# Fitting a nanobody to an NTF2-related export protein

A protein surface that mixes oily side chains with polar amides poses a chemical problem: a partner must displace water from the first without leaving the second short of hydrogen bonds. Here that surface belongs to an NTF2-related export protein from Saccharomycetales, and the binder is a nanobody. All structures are predicted, and every verdict on binding is computed from them, not measured.

Target sequence: MTESHSFYNQFFKALDGYRQNLPQFLRPDTAIVWCGNPIGGGEAFLQMYAQMPETQHDVTEYNVHPLMGGNGAISMTLNTSGKVKFGSERGQNVMGFSAIFFLRKDPGSSQVQITSMSYRLVHKPSDATLQM

Starting nanobody: QGQLVESGGGLVQPGGSLRLSCADAGSTFVYLFKAWYRQAPGKERELVARILQFGFPEYADFVKGRFTISRDNAKSTLYLQMNSLKPEDTAMYYCARLSVEGGGLKMYWGQGTRVTVSA

Predicted starting complex, target first:
């Protein structure tokens, strides 16, 4: 099991129902953009998700691209995409999502850290503002 | 900041309909959701409906099926279509926006519009 595959499974499991496990991936200086919204670090991200309905992510595709690491660190980008359900009702409020992570694992650390992430919903026309 | 202005409230008989509007002139800030809350006399303010920046309306159990939240982003306007109104829907209705500012979250409120459902 690759570092990236293990990471996104753990991350989305935490986001979807085990949020006490999220802080291990996040730092006060983690750079976050959520659907175009800059979020000021890991704590603000957690507070944002406390305001959200419950979620259930299904990652259907991913790509990993290793980056040059310095000083024994492992760095990579990870693109994930799939579907997310908002709320508890089956078959309702499902959208596509895409999330990009810049990940770093320092020497001697067992934990992959998010240095930055960008999360987007793939919008479906659900209001009058979508134009083609 | 708090530049939300509600309109469309009034007096209506049970079974009637109203459409509330909320103009959000200060929507230069990025937001997470916009919402309608209500407060009946002697009660706590409660969520009625909310909609995320990109959609996904969500309703309180007591109003599901009778009310519809929608928005027109081009006009920066939020709507609440209220059908099959009941006397217990009598309340002040408030528009709200949860915004991202300076890396944190802040709720902005309108001043409210009164809805009275009376036989």
């Amino acid at each position: 099991m690759t570092e990236s595959h293990s990471f996104y499974n753990q991350f989305f499991k935490a986001l979807d129902g085990y949020r006490q496990n999220l802080p291990q991936f996040l730092r006060p200086d983690t750079a976050i953009v959520w659907c175009g919204n800059p979020i000021g670090g890991g704590e603000a991200f957690l507070q944002m998700y406390a305001q959200m309905p419950e979620t259930q992510h299904d990652v259907t595709e991913y790509n990993v691209h290793p980056l040059m690491g310095g000083n024994g660190a492992i760095s990579m980008t990870l693109n994930t995409s799939g579907k997310v359900k908002f709320g508890s009702e089956r078959g309702q409020n499902v959208m596509g999502f895409s999330a990009i992570f810049f990940l770093r694992k320092d020497p001697g650390s067992s934990q992959v850290q998010i240095t930055s992430m960008s999360y987007r919903l793939v919008h479906k026309p659900s209001d009058a503002t979508l134009q083609m | 900041q708090g530049q939300l202005v509600e309109s469309g409230g009034g007096l209506v008989q049970p079974g009637g309909s109203l459409r509330l509007s909320c103009a959000d002139a200060g929507s230069t800030f990025v937001y997470l959701f916009k919402a309608w809350y209500r407060q009946a006399p002697g009660k706590e303010r409660e969520l009625v409906a909310r909609i995320l920046q990109f959609g996904f309306p969500e309703y309180a159990d007591f109003v599901k099926g009778r009310f519809t939240i929608s928005r027109d982003n081009a006009k920066s306007t939020l709507y609440l279509q209220m059908n099959s109104l009941k006397p217990e829907d009598t309340a002040m209705y408030y528009c709200a926006r949860l915004s991202v500012e300076g890396g944190g979250l802040k709720m902005y409120w309108g001043q409210g519009t009164r809805v009275t459902v009376s036989a």

Numbering runs sequentially along each chain and follows no antibody scheme. Each round makes substitutions in the binding loops (CDR1, CDR2 and CDR3) of the best design so far.

## The binder's CDR1 and the flanks of CDR2

Problem 1. The starting design has no reliable modelled position on the target, so its contacts are unknown. With R to Q at position 50 in CDR2, how does the variant bind by comparison?

Solution. It is predicted to bind more weakly. Arginine's charge or reach may matter, though no contacts confirm this.

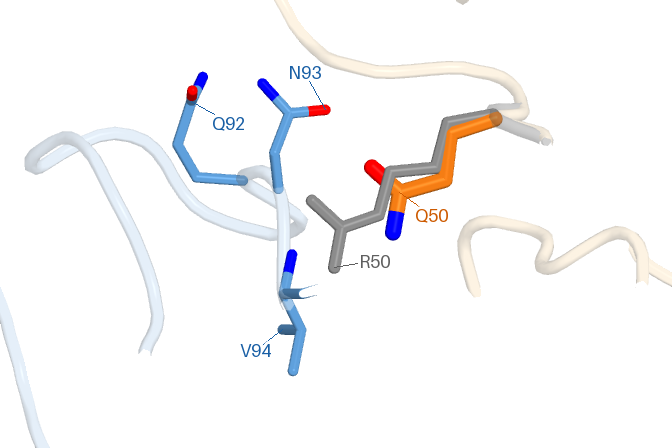
R to Q at position 50 near target Q92, N93 and V94, with the old binder laid onto the new pose, the old side chain gray, the new one orange and target residues blue. Only one of the repeated predictions is pictured each time, with dashes for its possible hydrogen bonds; a bond that most other predictions lack is treated as absent in the text.

Problem 2. Do Y to R at position 31 in CDR1 and E to Y at position 58 in CDR2 together improve affinity?

Solution. No, predicted affinity drops. Both make the binder more positive, but this round cannot separate their effects.

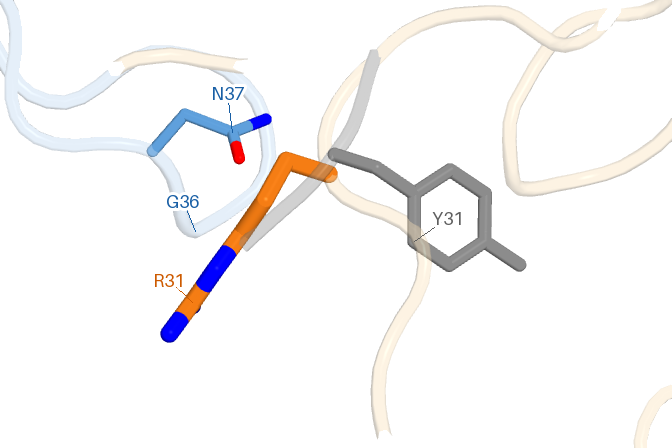
Y to R at position 31, with target G36 and N37.

Problem 3. How does binding shift, if at all, with E to Y at position 58 alone?

Solution. The prediction shifts downward. Trading this carboxylate for an aromatic ring is unfavorable by itself, which leaves the effect of binder R31 unresolved.

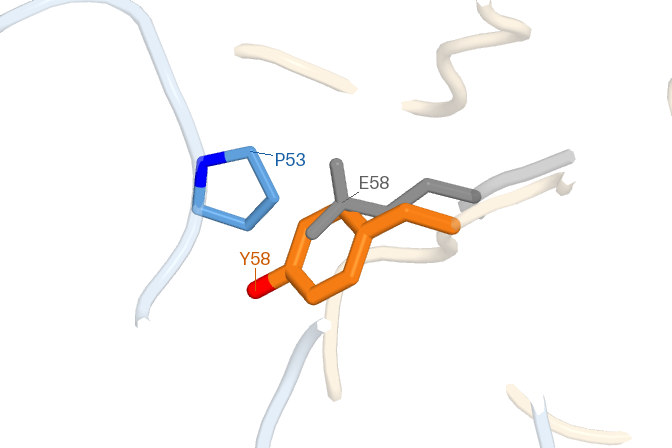
E to Y at position 58, with target P53.

## The binder's CDR3 alongside CDR1

Problem 4. Does pairing Y to I at position 31 in CDR1 with G to Y at position 103 in CDR3 tend to improve or spoil binding?

Solution. It tends to spoil modelled binding. Both variants lacking binder Y31 rank lower, but each carries a second substitution, so that tyrosine's importance is uncertain.

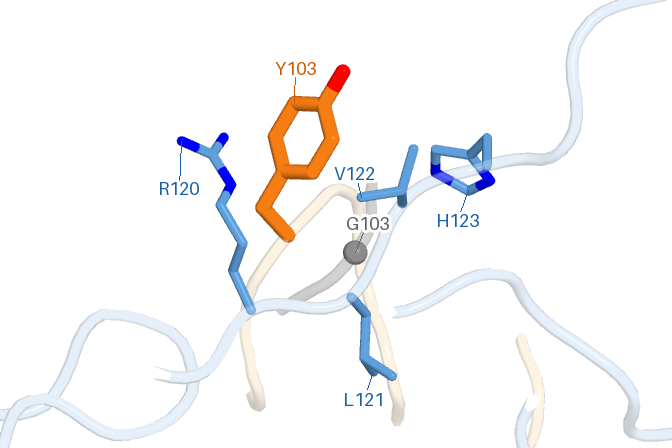
G to Y at position 103 near target R120, L121, V122 and H123, with the old binder laid onto the new pose.

Problem 5. How would you rate L to T at position 105 in CDR3?

Solution. Harmful to predicted binding, most likely. Threonine is shorter and more polar than leucine, so useful nonpolar surface may be lost.

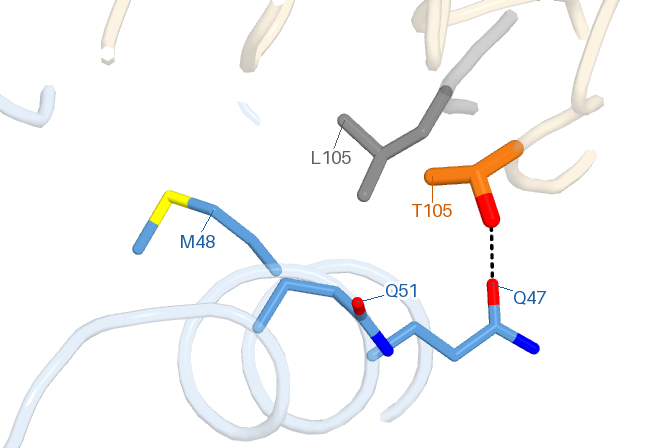
L to T at position 105, with target Q47, M48 and Q51.

Problem 6. How does a variant fare with L to T at position 32 in CDR1 and V to I at position 100 in CDR3?

Solution. It is predicted to fare worse. One substitution removes hydrocarbon and the other adds a little, and without a trustworthy complex neither can be blamed.

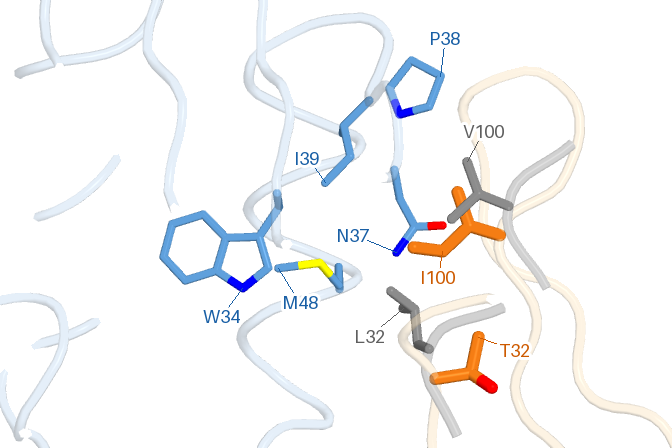
V to I at position 100 and L to T at position 32, with target W34, N37, P38, I39 and M48.

## The middle of CDR2, with CDR1

Problem 7. With F to Y at position 54 in CDR2, how does the variant bind compared with the best design so far?

Solution. It is expected to bind more weakly. The only addition is a hydroxyl, which could be costly if buried without a partner.

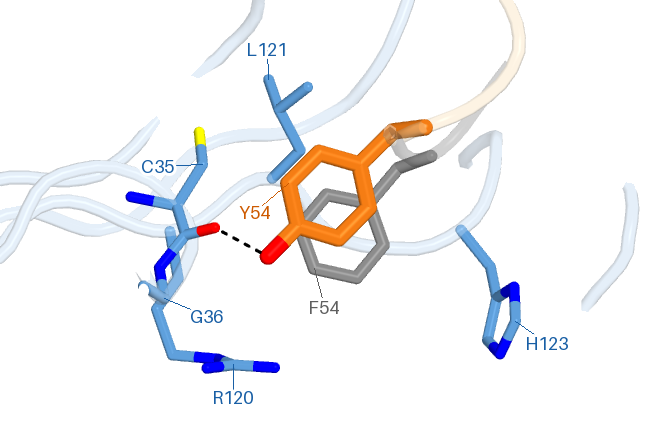
F to Y at position 54, with target C35, G36, R120, L121 and H123.

Problem 8. Does V to N at position 30 in CDR1 improve affinity?

Solution. No, computed affinity is about steady. The position seems to tolerate a small polar side chain, but the substitution is not kept from this round.

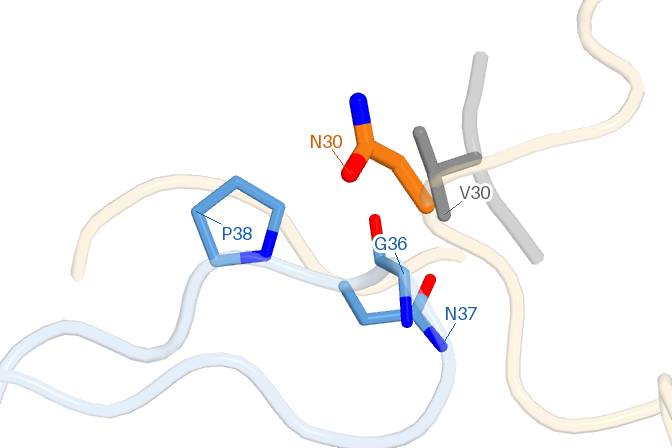
V to N at position 30, with target G36, N37 and P38.

Problem 9. How does binding shift, if at all, with L to I at position 52 in CDR2?

Solution. It shifts downward in the model. These side chains are isomers, so shape is the likely cause: isoleucine branches closer to the backbone.

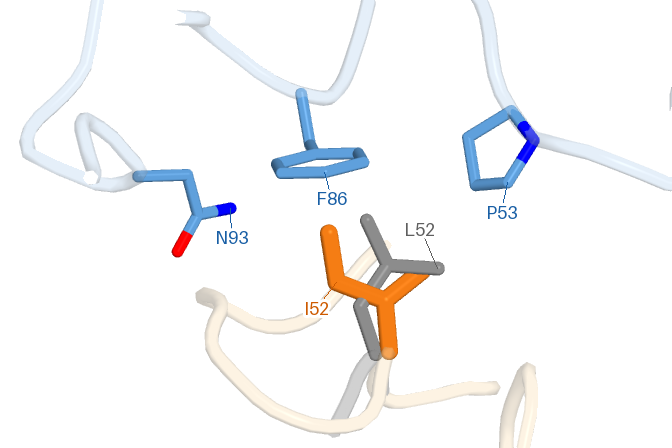
L to I at position 52 near target P53, F86 and N93, with the old binder laid onto the new pose.

Problem 10. Do V to Y at position 30 and L to H at position 32, both in CDR1, tend to improve or spoil binding?

Solution. They tend to spoil predicted binding. As in round 6, a more polar replacement for binder L32 accompanies a loss, although neither round isolates it.

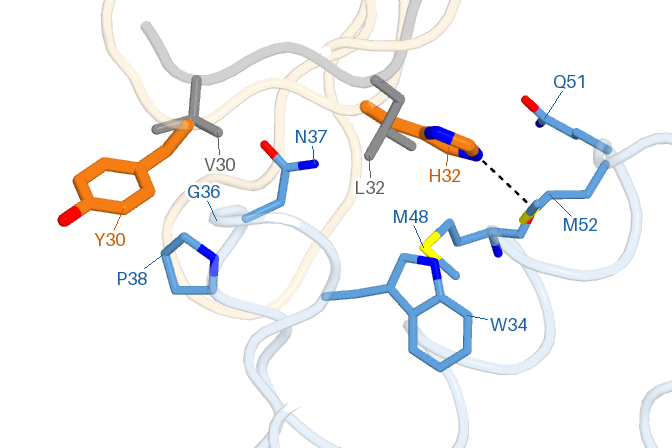
L to H at position 32 and V to Y at position 30, with target W34, N37, M48 and M52 among the residues drawn.

Problem 11. How would you rate G to L at position 55 in CDR2?

Solution. Most likely harmful, according to the prediction. Glycine permits backbone angles that other residues resist, and the loop may need that freedom.

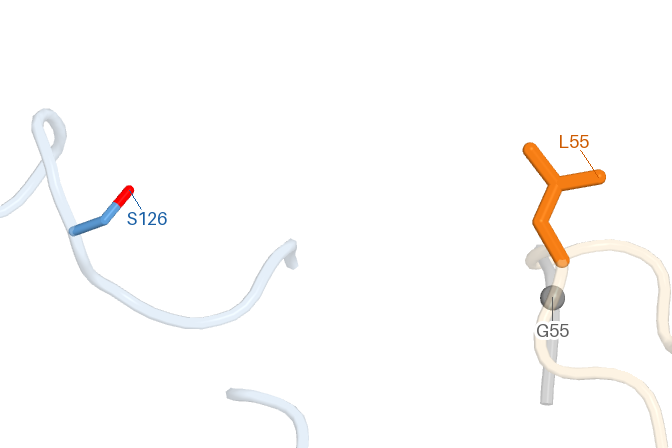
G to L at position 55, with target S126.

Problem 12. The best design so far is still the starting one, with its contacts unknown. How does Q to F at position 53 in CDR2 fare against it?

Solution. It is predicted to fare better, and the substitution is carried forward. The complex now has a credible pose, with binder F53 resting against target C35. A phenyl ring plausibly suits that weakly polar sulfur side chain better than an amide does.

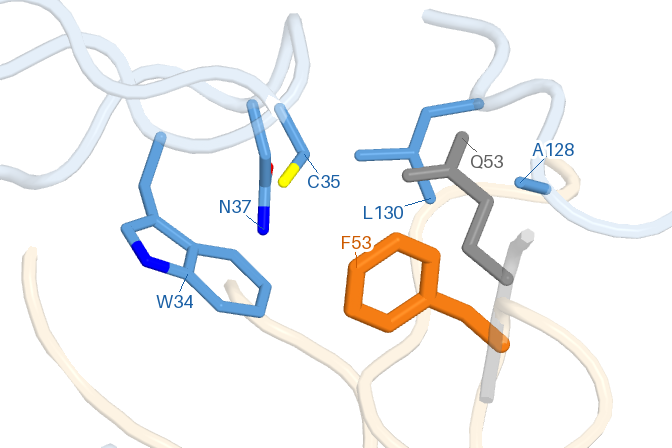
Q to F at position 53, with target W34, C35, N37, A128 and L130.

Problem 13. Neither binder F29 in CDR1 nor G55 in CDR2 touches the target consistently. How does the variant with F to D at position 29 and G to I at position 55 bind?

Solution. It is predicted to bind far more weakly, and its placement becomes uncertain. Direct contacts do not explain this. Binder F29 may support its loop from within, or G55 may allow a turn, as round 11 also suggests.

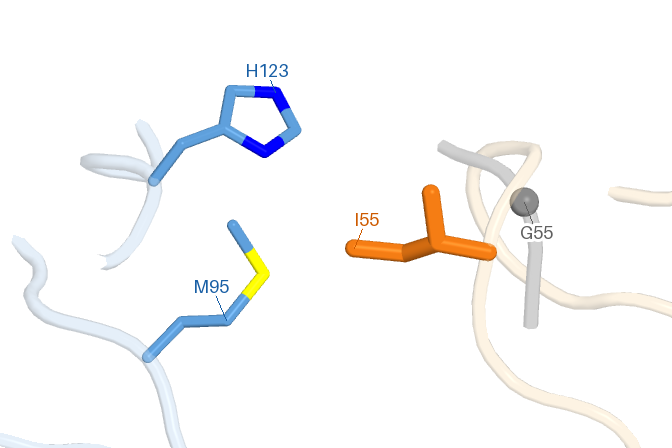
G to I at position 55, with target M95 and H123.

## The target's surfaces around I39 and F86

Problem 14. Binder G103 in CDR3 only grazes target G40 in a loop and A44 in a helix. Does G to V at position 103 improve affinity?

Solution. No, predicted affinity is roughly unchanged, and glycine stays. Valine brushes the same residues just as lightly, so its extra carbons seem to find little to cover.

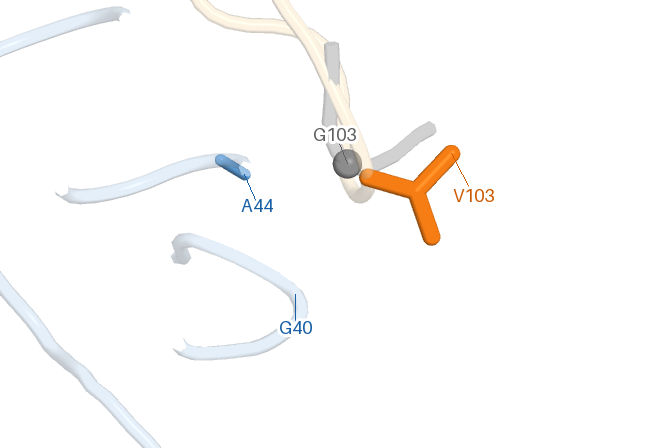
G to V at position 103, with target G40 and A44.

Problem 15. Binder F54 in CDR2 nestles among target M52, F86, M95 and L121, the last three on strands. How does binding shift, if at all, with F to L at position 54?

Solution. Predicted binding shifts sharply downward, and no dependable pose remains. Leucine is nonpolar too, but probably cannot fill this patch as a flat ring does. Since tyrosine also loses in round 7, the position appears to favor a ring without a polar tip.

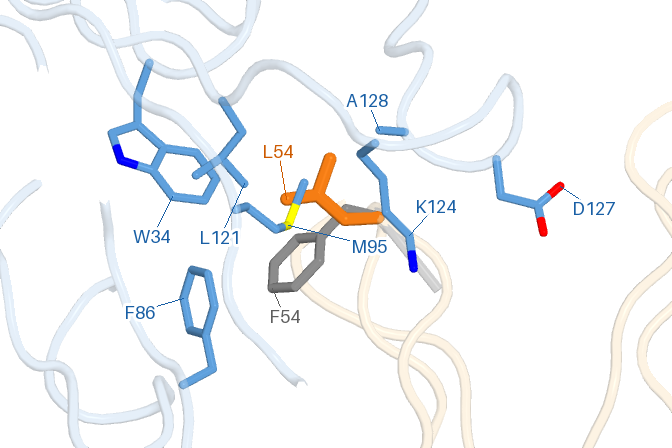
F to L at position 54, with the variant laid onto the earlier design's pose near target W34, F86, M95 and L121.

Problem 16. Binder V100 in CDR3 makes only glancing contact with target P38 and I39. Does V to F at position 100 tend to improve or spoil binding?

Solution. It improves predicted binding greatly and is carried forward. Binder F100 lies against target W34, N37 and I39 on the strands and M48 on a helix, probably filling space that valine cannot reach. The isoleucine of round 6 comes with another substitution, so it offers no clean comparison.

The surrounding interface adjusts as well. Binder L32 moves from target M48 to W34, binder G103 gains a backbone-to-backbone hydrogen bond with target G40, and binder L105 loses its packing against target Q47.

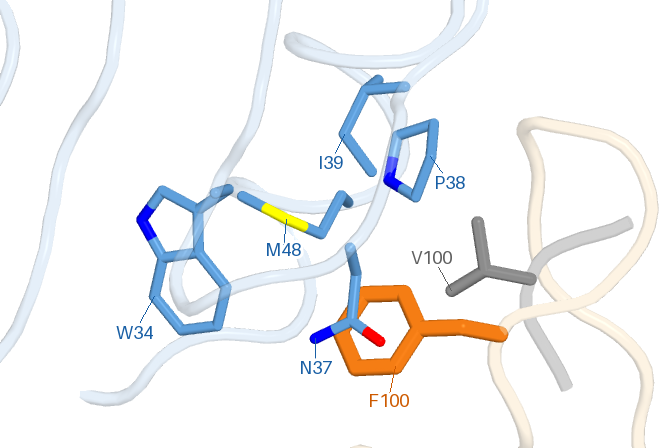
V to F at position 100, with target W34, N37, P38, I39 and M48.

Problem 17. Binder V30 in CDR1 skims target N37, while binder F56 in CDR2 sits against target P53, F86 and N93. How would you rate V to N at position 30 together with F to Y at position 56?

Solution. Beneficial to predicted binding, most likely, and both are kept. Binder N30 and Y56 retain their predecessors' contacts, so these do not explain the gain. Added polarity may suit partly exposed positions. N30 alone is neutral in round 8, but in a different background, so Y56 cannot take sole credit.

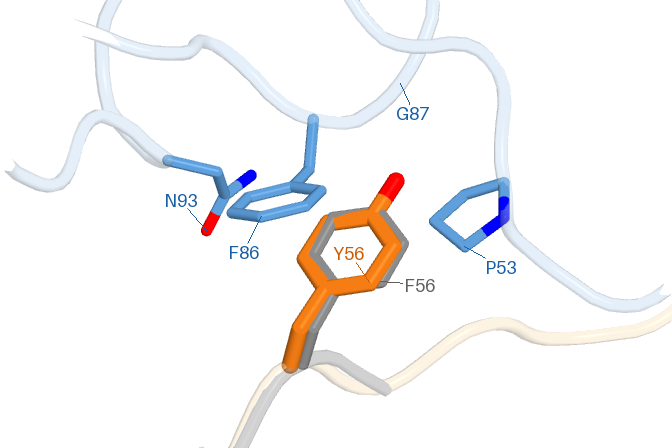
F to Y at position 56, with target P53, F86, G87 and N93.

## The whole interface

The best design overall comes from round 17 and is predicted to bind far better than the start, with a confidently modelled interface. It carries V to N at position 30, Q to F at position 53, F to Y at position 56 and V to F at position 100.

Final nanobody: QGQLVESGGGLVQPGGSLRLSCADAGSTFNYLFKAWYRQAPGKERELVARILFFGYPEYADFVKGRFTISRDNAKSTLYLQMNSLKPEDTAMYYCARLSFEGGGLKMYWGQGTRVTVSA

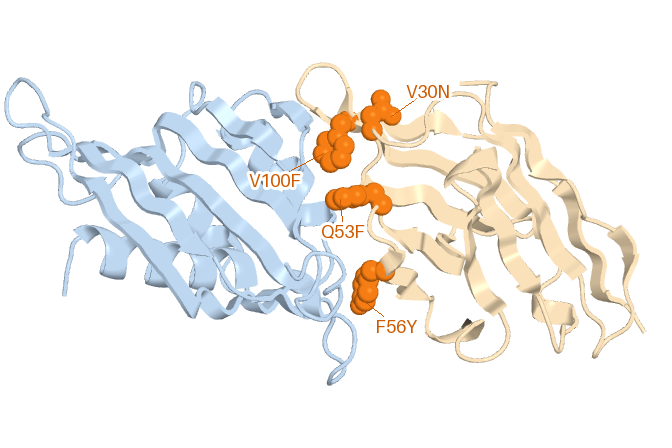
The whole final complex, with the target pale blue, the binder pale orange and side chains that differ from the start as orange spheres.

The predictions favor aromatic rings on two largely nonpolar parts of this target. On one, binder F100 covers target W34, N37, I39 and M48, binder F53 meets target W34 and C35, and binder L32 also leans on target W34. On the other, binder F54 fits among target M52, F86, M95 and L121, while binder Y56 lies against target P53, F86 and N93.

Leucines support these rings: binder L52 against target M52 and P53, binder L98 against target Q51, and binder L105 against target M48. The hydrogen bonds go to the target's backbone, from binder R50 to target Q51 and from the main chain of binder G103 to target G40. Binder position 30 accepts valine or asparagine, and valine at 103 makes little difference where it is tested.

The predictions favor keeping binder R50, G55 and E58, and avoiding isoleucine at 52 or threonine at 105. Above all, they favor phenylalanine at binder positions 53, 54 and 100, and at 54 they disfavor even such close relatives as leucine and tyrosine.